Interviewer: The target is a CHRD domain-containing protein from Devosia sp., possibly one domain of it: MTRTLLAATAVLAFSAVPALAETLKFSADLKGASEVPPTNSAGTGKLEATLDTDSKVFTWTVTYEGLSGDAIGAHFHAGAKGAAGDVVVPIPDPLASPINGNAKLTDDQITQLKGGGWYLNIHTAKFPDGEIRGQVMAAAM

The starting nanobody, numbered sequentially along its chain, is: EVQLVESGGGVVQPGGSLRLSCVASRITFSTVAFAWYRQTPGNQRDWLATISSKGTTYYADSVKGRFTVSRDNAKNTVYLQMNSLRPEDTALYYCRDFKYLYWGQGTLVTVSS

In silico complex, binder last:
């Protein structure tokens, strides 16, 4: 009686479950008191932005009113509230309200953004170091 | 990377004039605003004048009427014409862009008798 043992090689198939795309929301309220140095500007602004976690595309709309003159620069900066920091994403022209744009972010930039480490500001000729500023914070889903 | 190169500094007597230049490269010059600042040792950089991409100018009170900022888009150059210079105008003068917020390396102006 010869029992032939058939060795069954089990191939473990790893199913790649596609990661679900997630849209993260961010906002900022821009005001002169938040600038470094603070300004007495009557201007206000609002950022509404999204990050698509699959494509890593950050998309923004910035609205503002009551600036001392034309916007001459606008930027996302890396920096804590009350600190000046380096530009991470310059906002291209046109800078008239509403400002719309997007950028693909690096993983390090996404980590900074999700941690509340970015601010947005707007420069004018009267306030060349910045007229209004707001910290970019995660918004409720 | 944006590069801003200031020139035209030197030694001048009180009441004299100088013209500073800032040549910008690796930037779409005609769409960008620029400013002039100055710095004395141990102090922050002080804003002096701004010129928008459209040519609108703005001045600090301390230099209004004596300094004129201008631009030549064909030469990618911003100018600062400084007249009626005073000893307190002695400083290192910097150019700054408003697209990326880079600084030049500065040009020294000395006003002394």
């Amino acid at each position: 009686m010869t029992r032939t043992l058939l060795a069954a090689t089990a191939v473990l198939a790893f199913s790649a479950v596609p990661a679900l795309a997630e849209t993260l929301k961010f906002s900022a309220d821009l005001k002169g008191a938040s600038e470094v140095p603070p300004t007495n500007s009557a201007g206000t602004g609002k950022l509404e932005a999204t990050l698509d976690t699959d494509s890593k595309v950050f998309t923004w709309t910035v609205t503002y009113e009551g600036l001392s003159g034309d916007a001459i620069g606008a930027h996302f900066h890396a920096g804590a509230k009350g600190a000046a920091g380096d530009v991470v994403v310059p906002i291209p022209d046109p800078l008239a309200s509403p400002i719309n744009g997007n950028a693909k972010l690096t993983d390090d930039q996404i980590t900074q953004l999700k941690g509340g480490g970015w601010y947005l500001n707007i420069h004018t000729a009267k306030f060349p170091d910045g007229e209004i500023r707001g910290q970019v914070m995660a918004a409720a889903m | 990377e944006v590069q801003l190169v200031e020139s035209g500094g030197g030694v001048v007597q009180p009441g004299g004039s100088l013209r500073l230049s800032c040549v910008a490269s690796r930037i779409t010059f005609s769409t960008v605003a620029f400013a002039w600042y100055r710095q004395t040792p141990g102090n922050q950089r002080d804003w002096l004048a701004t010129i928008s991409s459209k040519g609108t100018t703005y001045y600090a009170d301390s230099v209004k009427g004596r300094f004129t900022v201008s631009r030549d888009n064909a030469k990618n150059t911003v100018y600062l014409q400084m007249n009626s210079l005073r000893p307190e105008d002695t400083a290192l003068y910097y150019c700054r862009d408003f697209k990326y917020l880079y600084w030049g390396q500065g040009t020294l102006v000395t006003v002394s008798s």

Where do they meet?

Designer: The target offers strands bearing Ile72, His75, Pro90 and His123, with loops bearing Asp70, Val87, Asp93 and Ala125 through Asp129. The nanobody uses its CDR loops, particularly CDR3, and some framework. All structures and binding effects here are computed, not measured, and may be mistaken.

Interviewer: What do Y58D in CDR2 and F98H in CDR3 do?

Designer: They bring a large predicted loss. Tyr58 lies against the target's Ala125, and Phe98 against its Ile72, His123 and Pro128. The variant has no reliable placement. Polar histidine may suit that largely nonpolar patch poorly, but either substitution could be responsible.

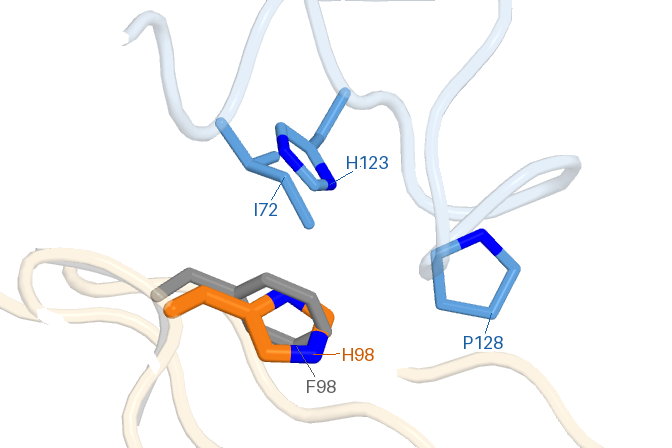
F98H near target Ile72, His123 and Pro128, with old side chains gray, new ones orange and target residues blue. These views use one predicted model apiece and draw its polar contacts as dashes; the text follows the consensus of the predictions, so the two can differ.

Interviewer: And Y58E alone?

Designer: It comes out ahead in the prediction and becomes the incumbent. Glu58 keeps tyrosine's contact with the target's Ala125 and also reaches Lys126. Its negative charge plausibly suits that lysine, though the model shows only packing.

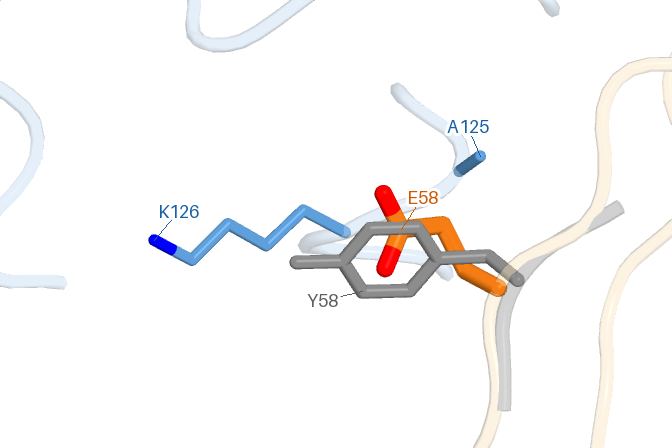
Y58E beside target Ala125 and Lys126.

Interviewer: How about S52Y in CDR2, with F98V and Y100L in CDR3?

Designer: That is a far poorer predicted binder. In the incumbent, Ser52 grazes the target's Ile72, Phe98 covers it, and Tyr100 rests on Pro90. No dependable complex emerges afterward. Tyrosine might crowd position 52, but this round cannot separate the three.

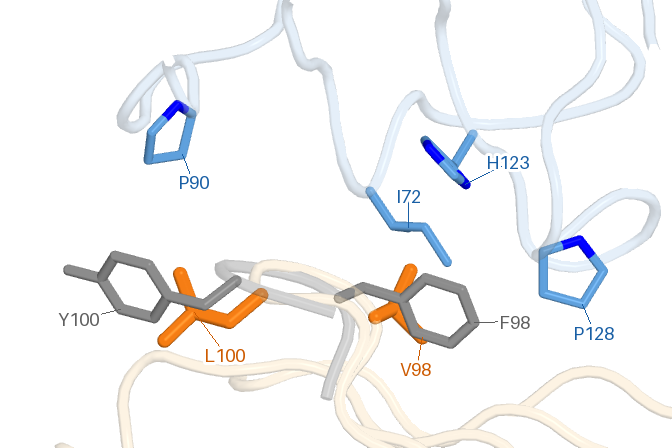
F98V and Y100L with target Ile72, Pro90, His123 and Pro128.

Interviewer: What about T50E in CDR2?

Designer: It is predicted to be very damaging. Thr50 sits against the target's Ala125, and with glutamate the binding arrangement becomes uncertain. A longer, charged side chain probably fits badly against that small nonpolar residue.

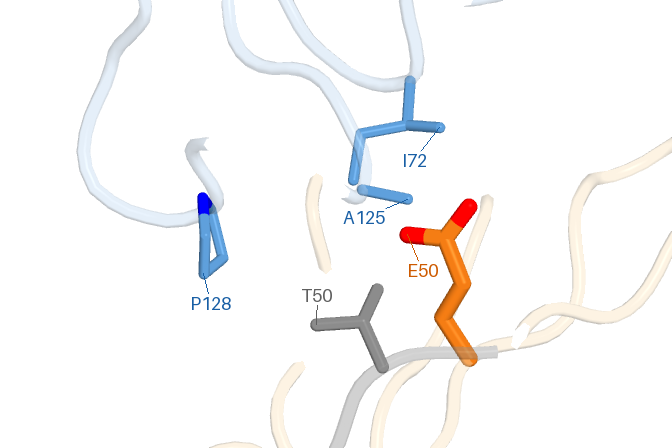
T50E near target Ile72, Ala125 and Pro128.

Interviewer: Suppose we combine A33G in CDR1 with S52E and Y100I.

Designer: The result is far inferior by the score. Glycine gives up Ala33's contact with the target's Ile72. Glu52 gains contact with Ile72 and Ala125 but approaches the like-charged Asp70, while Ile100 still meets Pro90. Lost packing and repulsion may both contribute.

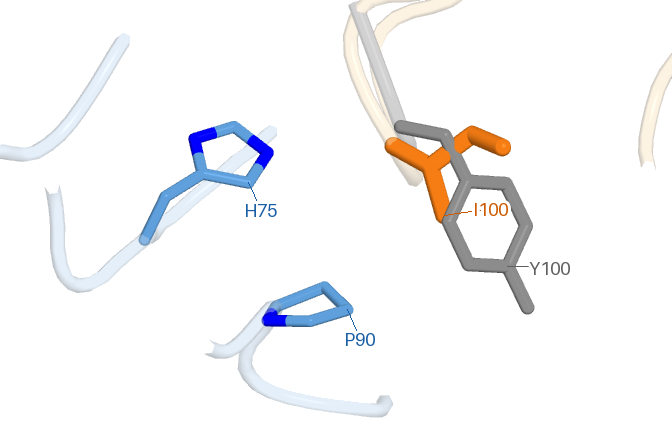
Y100I with target His75 and Pro90.

Interviewer: And A33P and S52R, with L101D in CDR3?

Designer: They come out far behind in the prediction, with no trustworthy pose. Binder positions 33 and 52 start out by the target's Ile72, and Leu101 nestles against His75, Val87 and His123. Burying aspartate there could be costly, although proline or bulky arginine could also interfere.

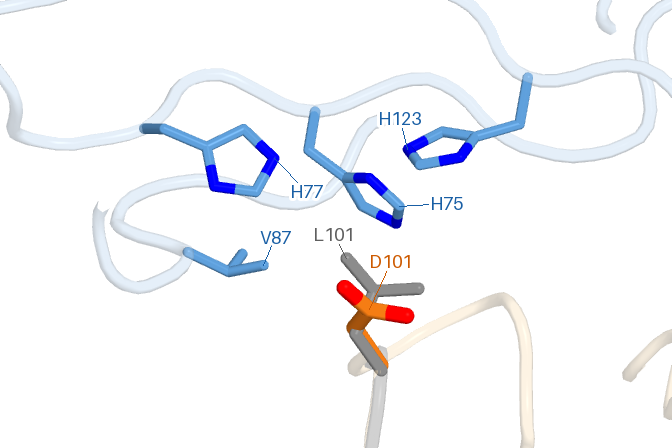
L101D among target His75, His77, Val87 and His123.

Interviewer: What happens with F98V and Y100Q?

Designer: A predicted gain, so both carry forward. Smaller Val98 lets go of the target's Pro128 but keeps Ile72, His123 and the backbone hydrogen bond to His75. Gln100 stays on Pro90. The binder's Ala35, Tyr37 and Trp47 now meet Pro128, Asp129 and Lys126, respectively. Removing the ring at 98 may let that face settle closer, though the substitutions share the credit.

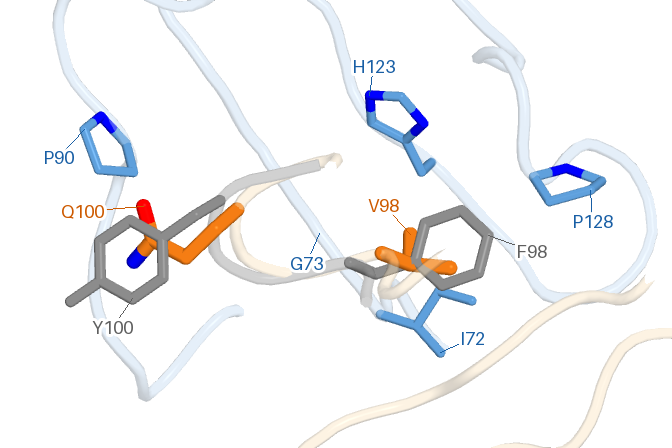
F98V and Y100Q with target Ile72, Gly73, Pro90, His123 and Pro128.

Interviewer: How do A33L, V98I and L101F fare?

Designer: Together they make a much poorer predicted binder. The original side chains contact the target's Ile72, His75, Val87 and His123, and the variant cannot be placed with confidence. All three grow, so crowding is plausible, with no single culprit identified.

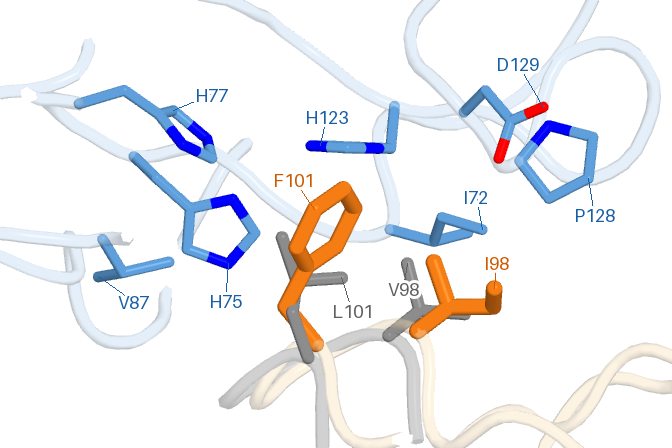
L101F and V98I near target Ile72, His75, Val87 and His123.

Interviewer: And K99L in CDR3?

Designer: A large predicted loss. The incumbent's Lys99 forms a salt bridge with the target's Asp93 and a backbone hydrogen bond to His75. Leucine merely leans on His75. The binder shifts, Val98 loses Ile72 and its own bond to His75, and Lys54 loses its salt bridge to Asp70. Lysine seems to help hold the whole arrangement.

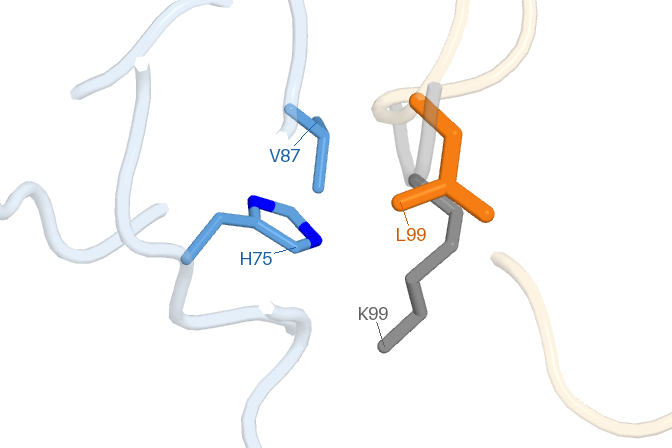
K99L near target His75 and Val87, with the old binder overlaid on the new pose.

Interviewer: What about K99R together with A33W?

Designer: The pair is predicted to be highly damaging, leaving no credible pose. Arginine retains the charge that Lys99 offers the target's Asp93, but changes its shape. Tryptophan may be too large for Ala33's place against Ile72. Neither is tested alone.

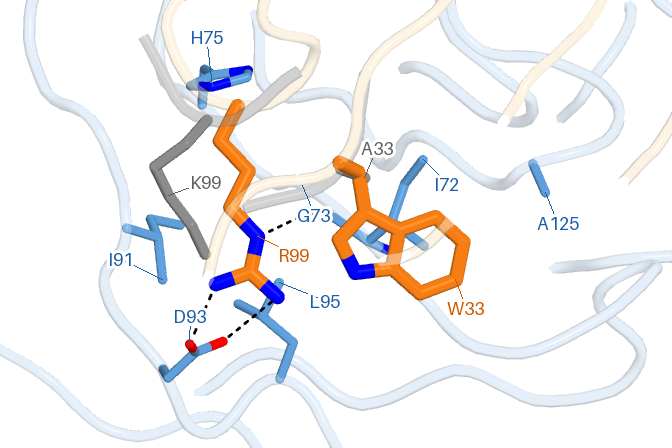
K99R and A33W near target Ile72, His75 and Asp93.

Interviewer: And T31Y in CDR1 with K54R in CDR2?

Designer: That variant falls far behind in the prediction. Tyr31, like threonine, only brushes the target's Asp93. Arg54 just skims Asp70, where lysine makes a salt bridge. Losing that pairing may matter: equal charge does not guarantee equal geometry.

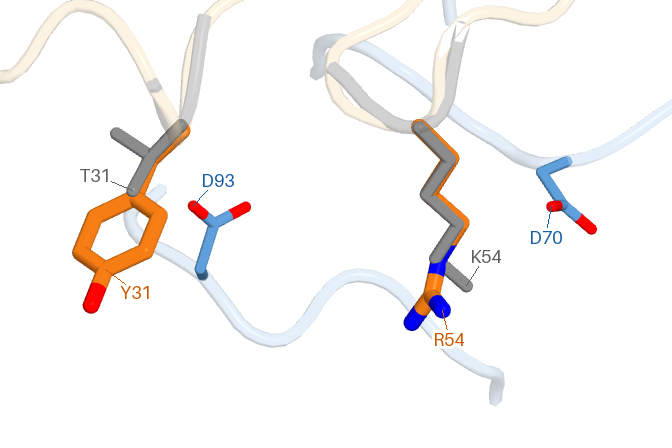
K54R and T31Y with target Asp70 and Asp93.

Interviewer: What does L101H do?

Designer: It is greatly inferior by the score. Of leucine's three target partners, histidine keeps Val87 and loses His75 and His123. The binder's Val98 also loses its backbone bond to His75. A flat, polar ring apparently fills this space less well than branched, nonpolar leucine.

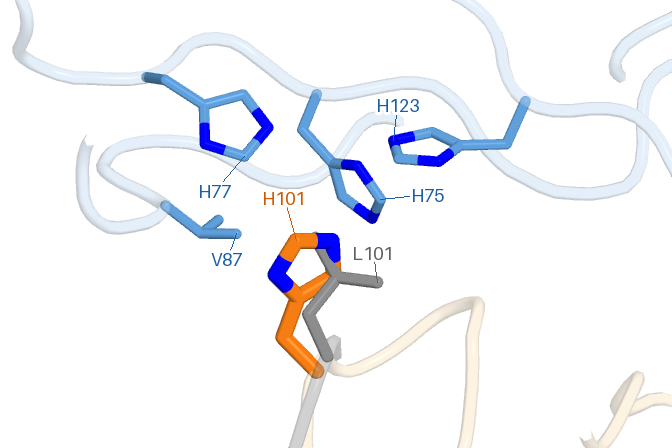
L101H among target His75, His77, Val87 and His123.

Interviewer: How about T56D in CDR2, with V98I and Q100Y?

Designer: This is a better predicted binder and becomes the incumbent. Ile98 keeps valine's contacts with the target's Ile72, His123 and His75, and Tyr100 returns to Pro90. Asp56 sits near the like-charged Asp70, whereas threonine has no stable contact. The contacts do not explain the gain, though larger side chains at 98 and 100 might pack more fully.

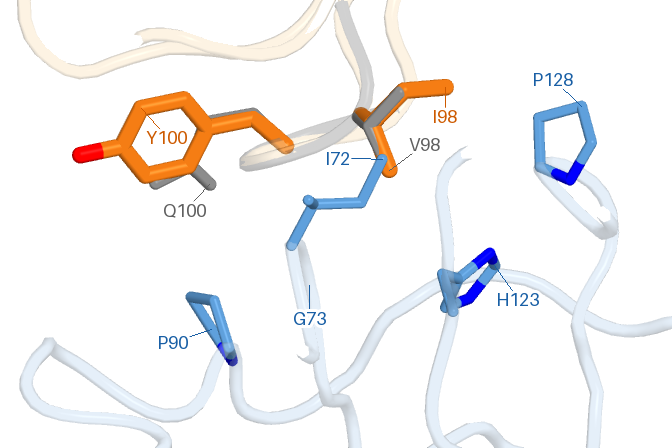
V98I and Q100Y with target Ile72, Gly73, Pro90, His123 and Pro128.

Interviewer: And Y100M?

Designer: It is predicted to be tolerated, about level with the incumbent, which stays. Methionine rests on the target's Pro90 as tyrosine does, suggesting that this contact needs no aromatic ring.

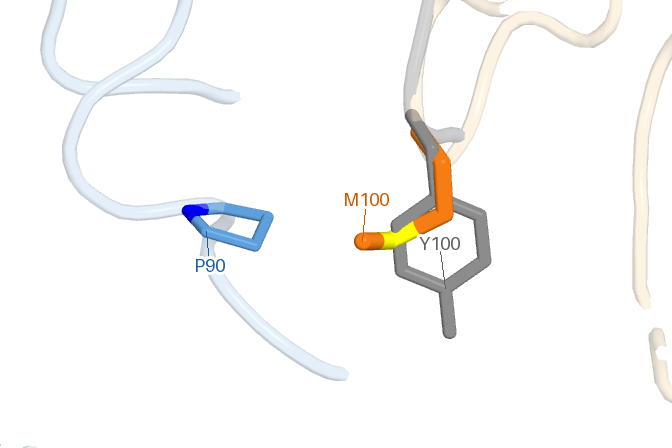
Y100M beside target Pro90.

Interviewer: What of I98N, K99M and Y100F?

Designer: They give a large predicted loss. Asn98 keeps the target's Ile72 but loses His123. Met99 adds Pro92, Phe100 stays on Pro90, and both backbone bonds to His75 survive. The binder's Arg96 gains a hydrogen bond to Pro128's backbone, while Ala35 loses contact with that proline. Polarity at 98 or lost charge at 99 may be responsible.

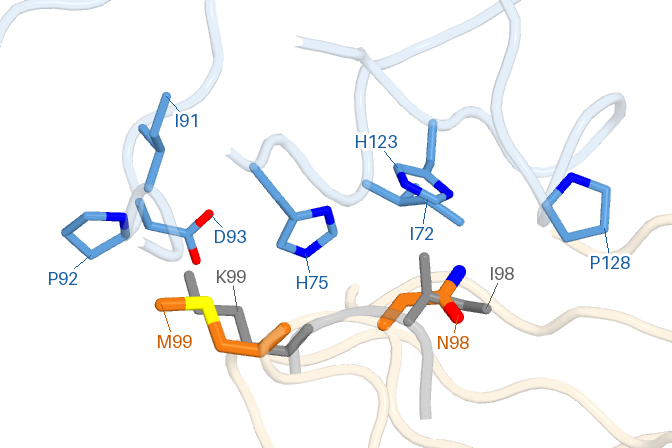
I98N and K99M near target Ile72, His75, Pro92, Asp93, His123 and Pro128.

Interviewer: Which design is best overall?

Designer: The one from round thirteen, carrying T56D, Y58E and F98I relative to the start. It is far superior by the score, with a confidently modelled interface: EVQLVESGGGVVQPGGSLRLSCVASRITFSTVAFAWYRQTPGNQRDWLATISSKGDTEYADSVKGRFTVSRDNAKNTVYLQMNSLRPEDTALYYCRDIKYLYWGQGTLVTVSS

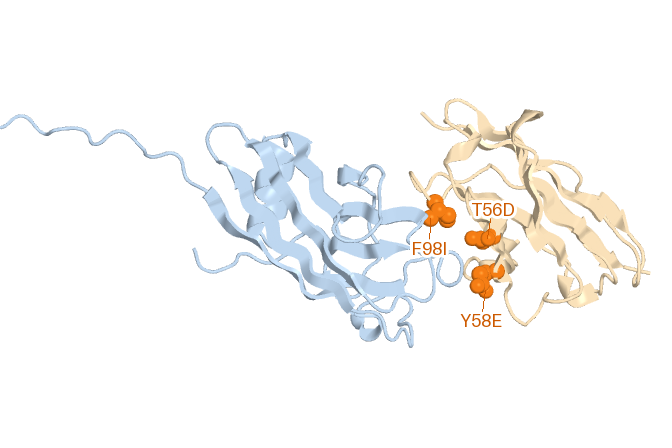
The final complex, target pale blue and binder pale orange, with side chains that differ from the start as orange spheres.

Interviewer: So what does this target want from a binder?

Designer: The predictions favor a CDR3 with a medium, branched nonpolar residue at 98 against the target's Ile72 and His123, leucine at 101 against His75, Val87 and His123, and backbone bonds from 98 and 99 to His75. They favor lysine at 99, although its salt bridge to Asp93 is absent from the final model. Position 100 is more forgiving, with tyrosine or methionine covering Pro90.

Around that core, they favor the binder's small Ala33 on Ile72, Thr50 on Ala125, Lys54 paired with Asp70, and Glu58 beside Lys126. Its Ala35, Tyr37 and Trp47 support the target loop from Lys126 to Asp129. Asp56 has no demonstrated benefit of its own.

The clearest things to avoid are glutamate at 50, leucine at 99 and histidine at 101. Bulk at 33, replacements at 52 and polar residues at 98 also look unfavorable, but that evidence comes only from combined substitutions.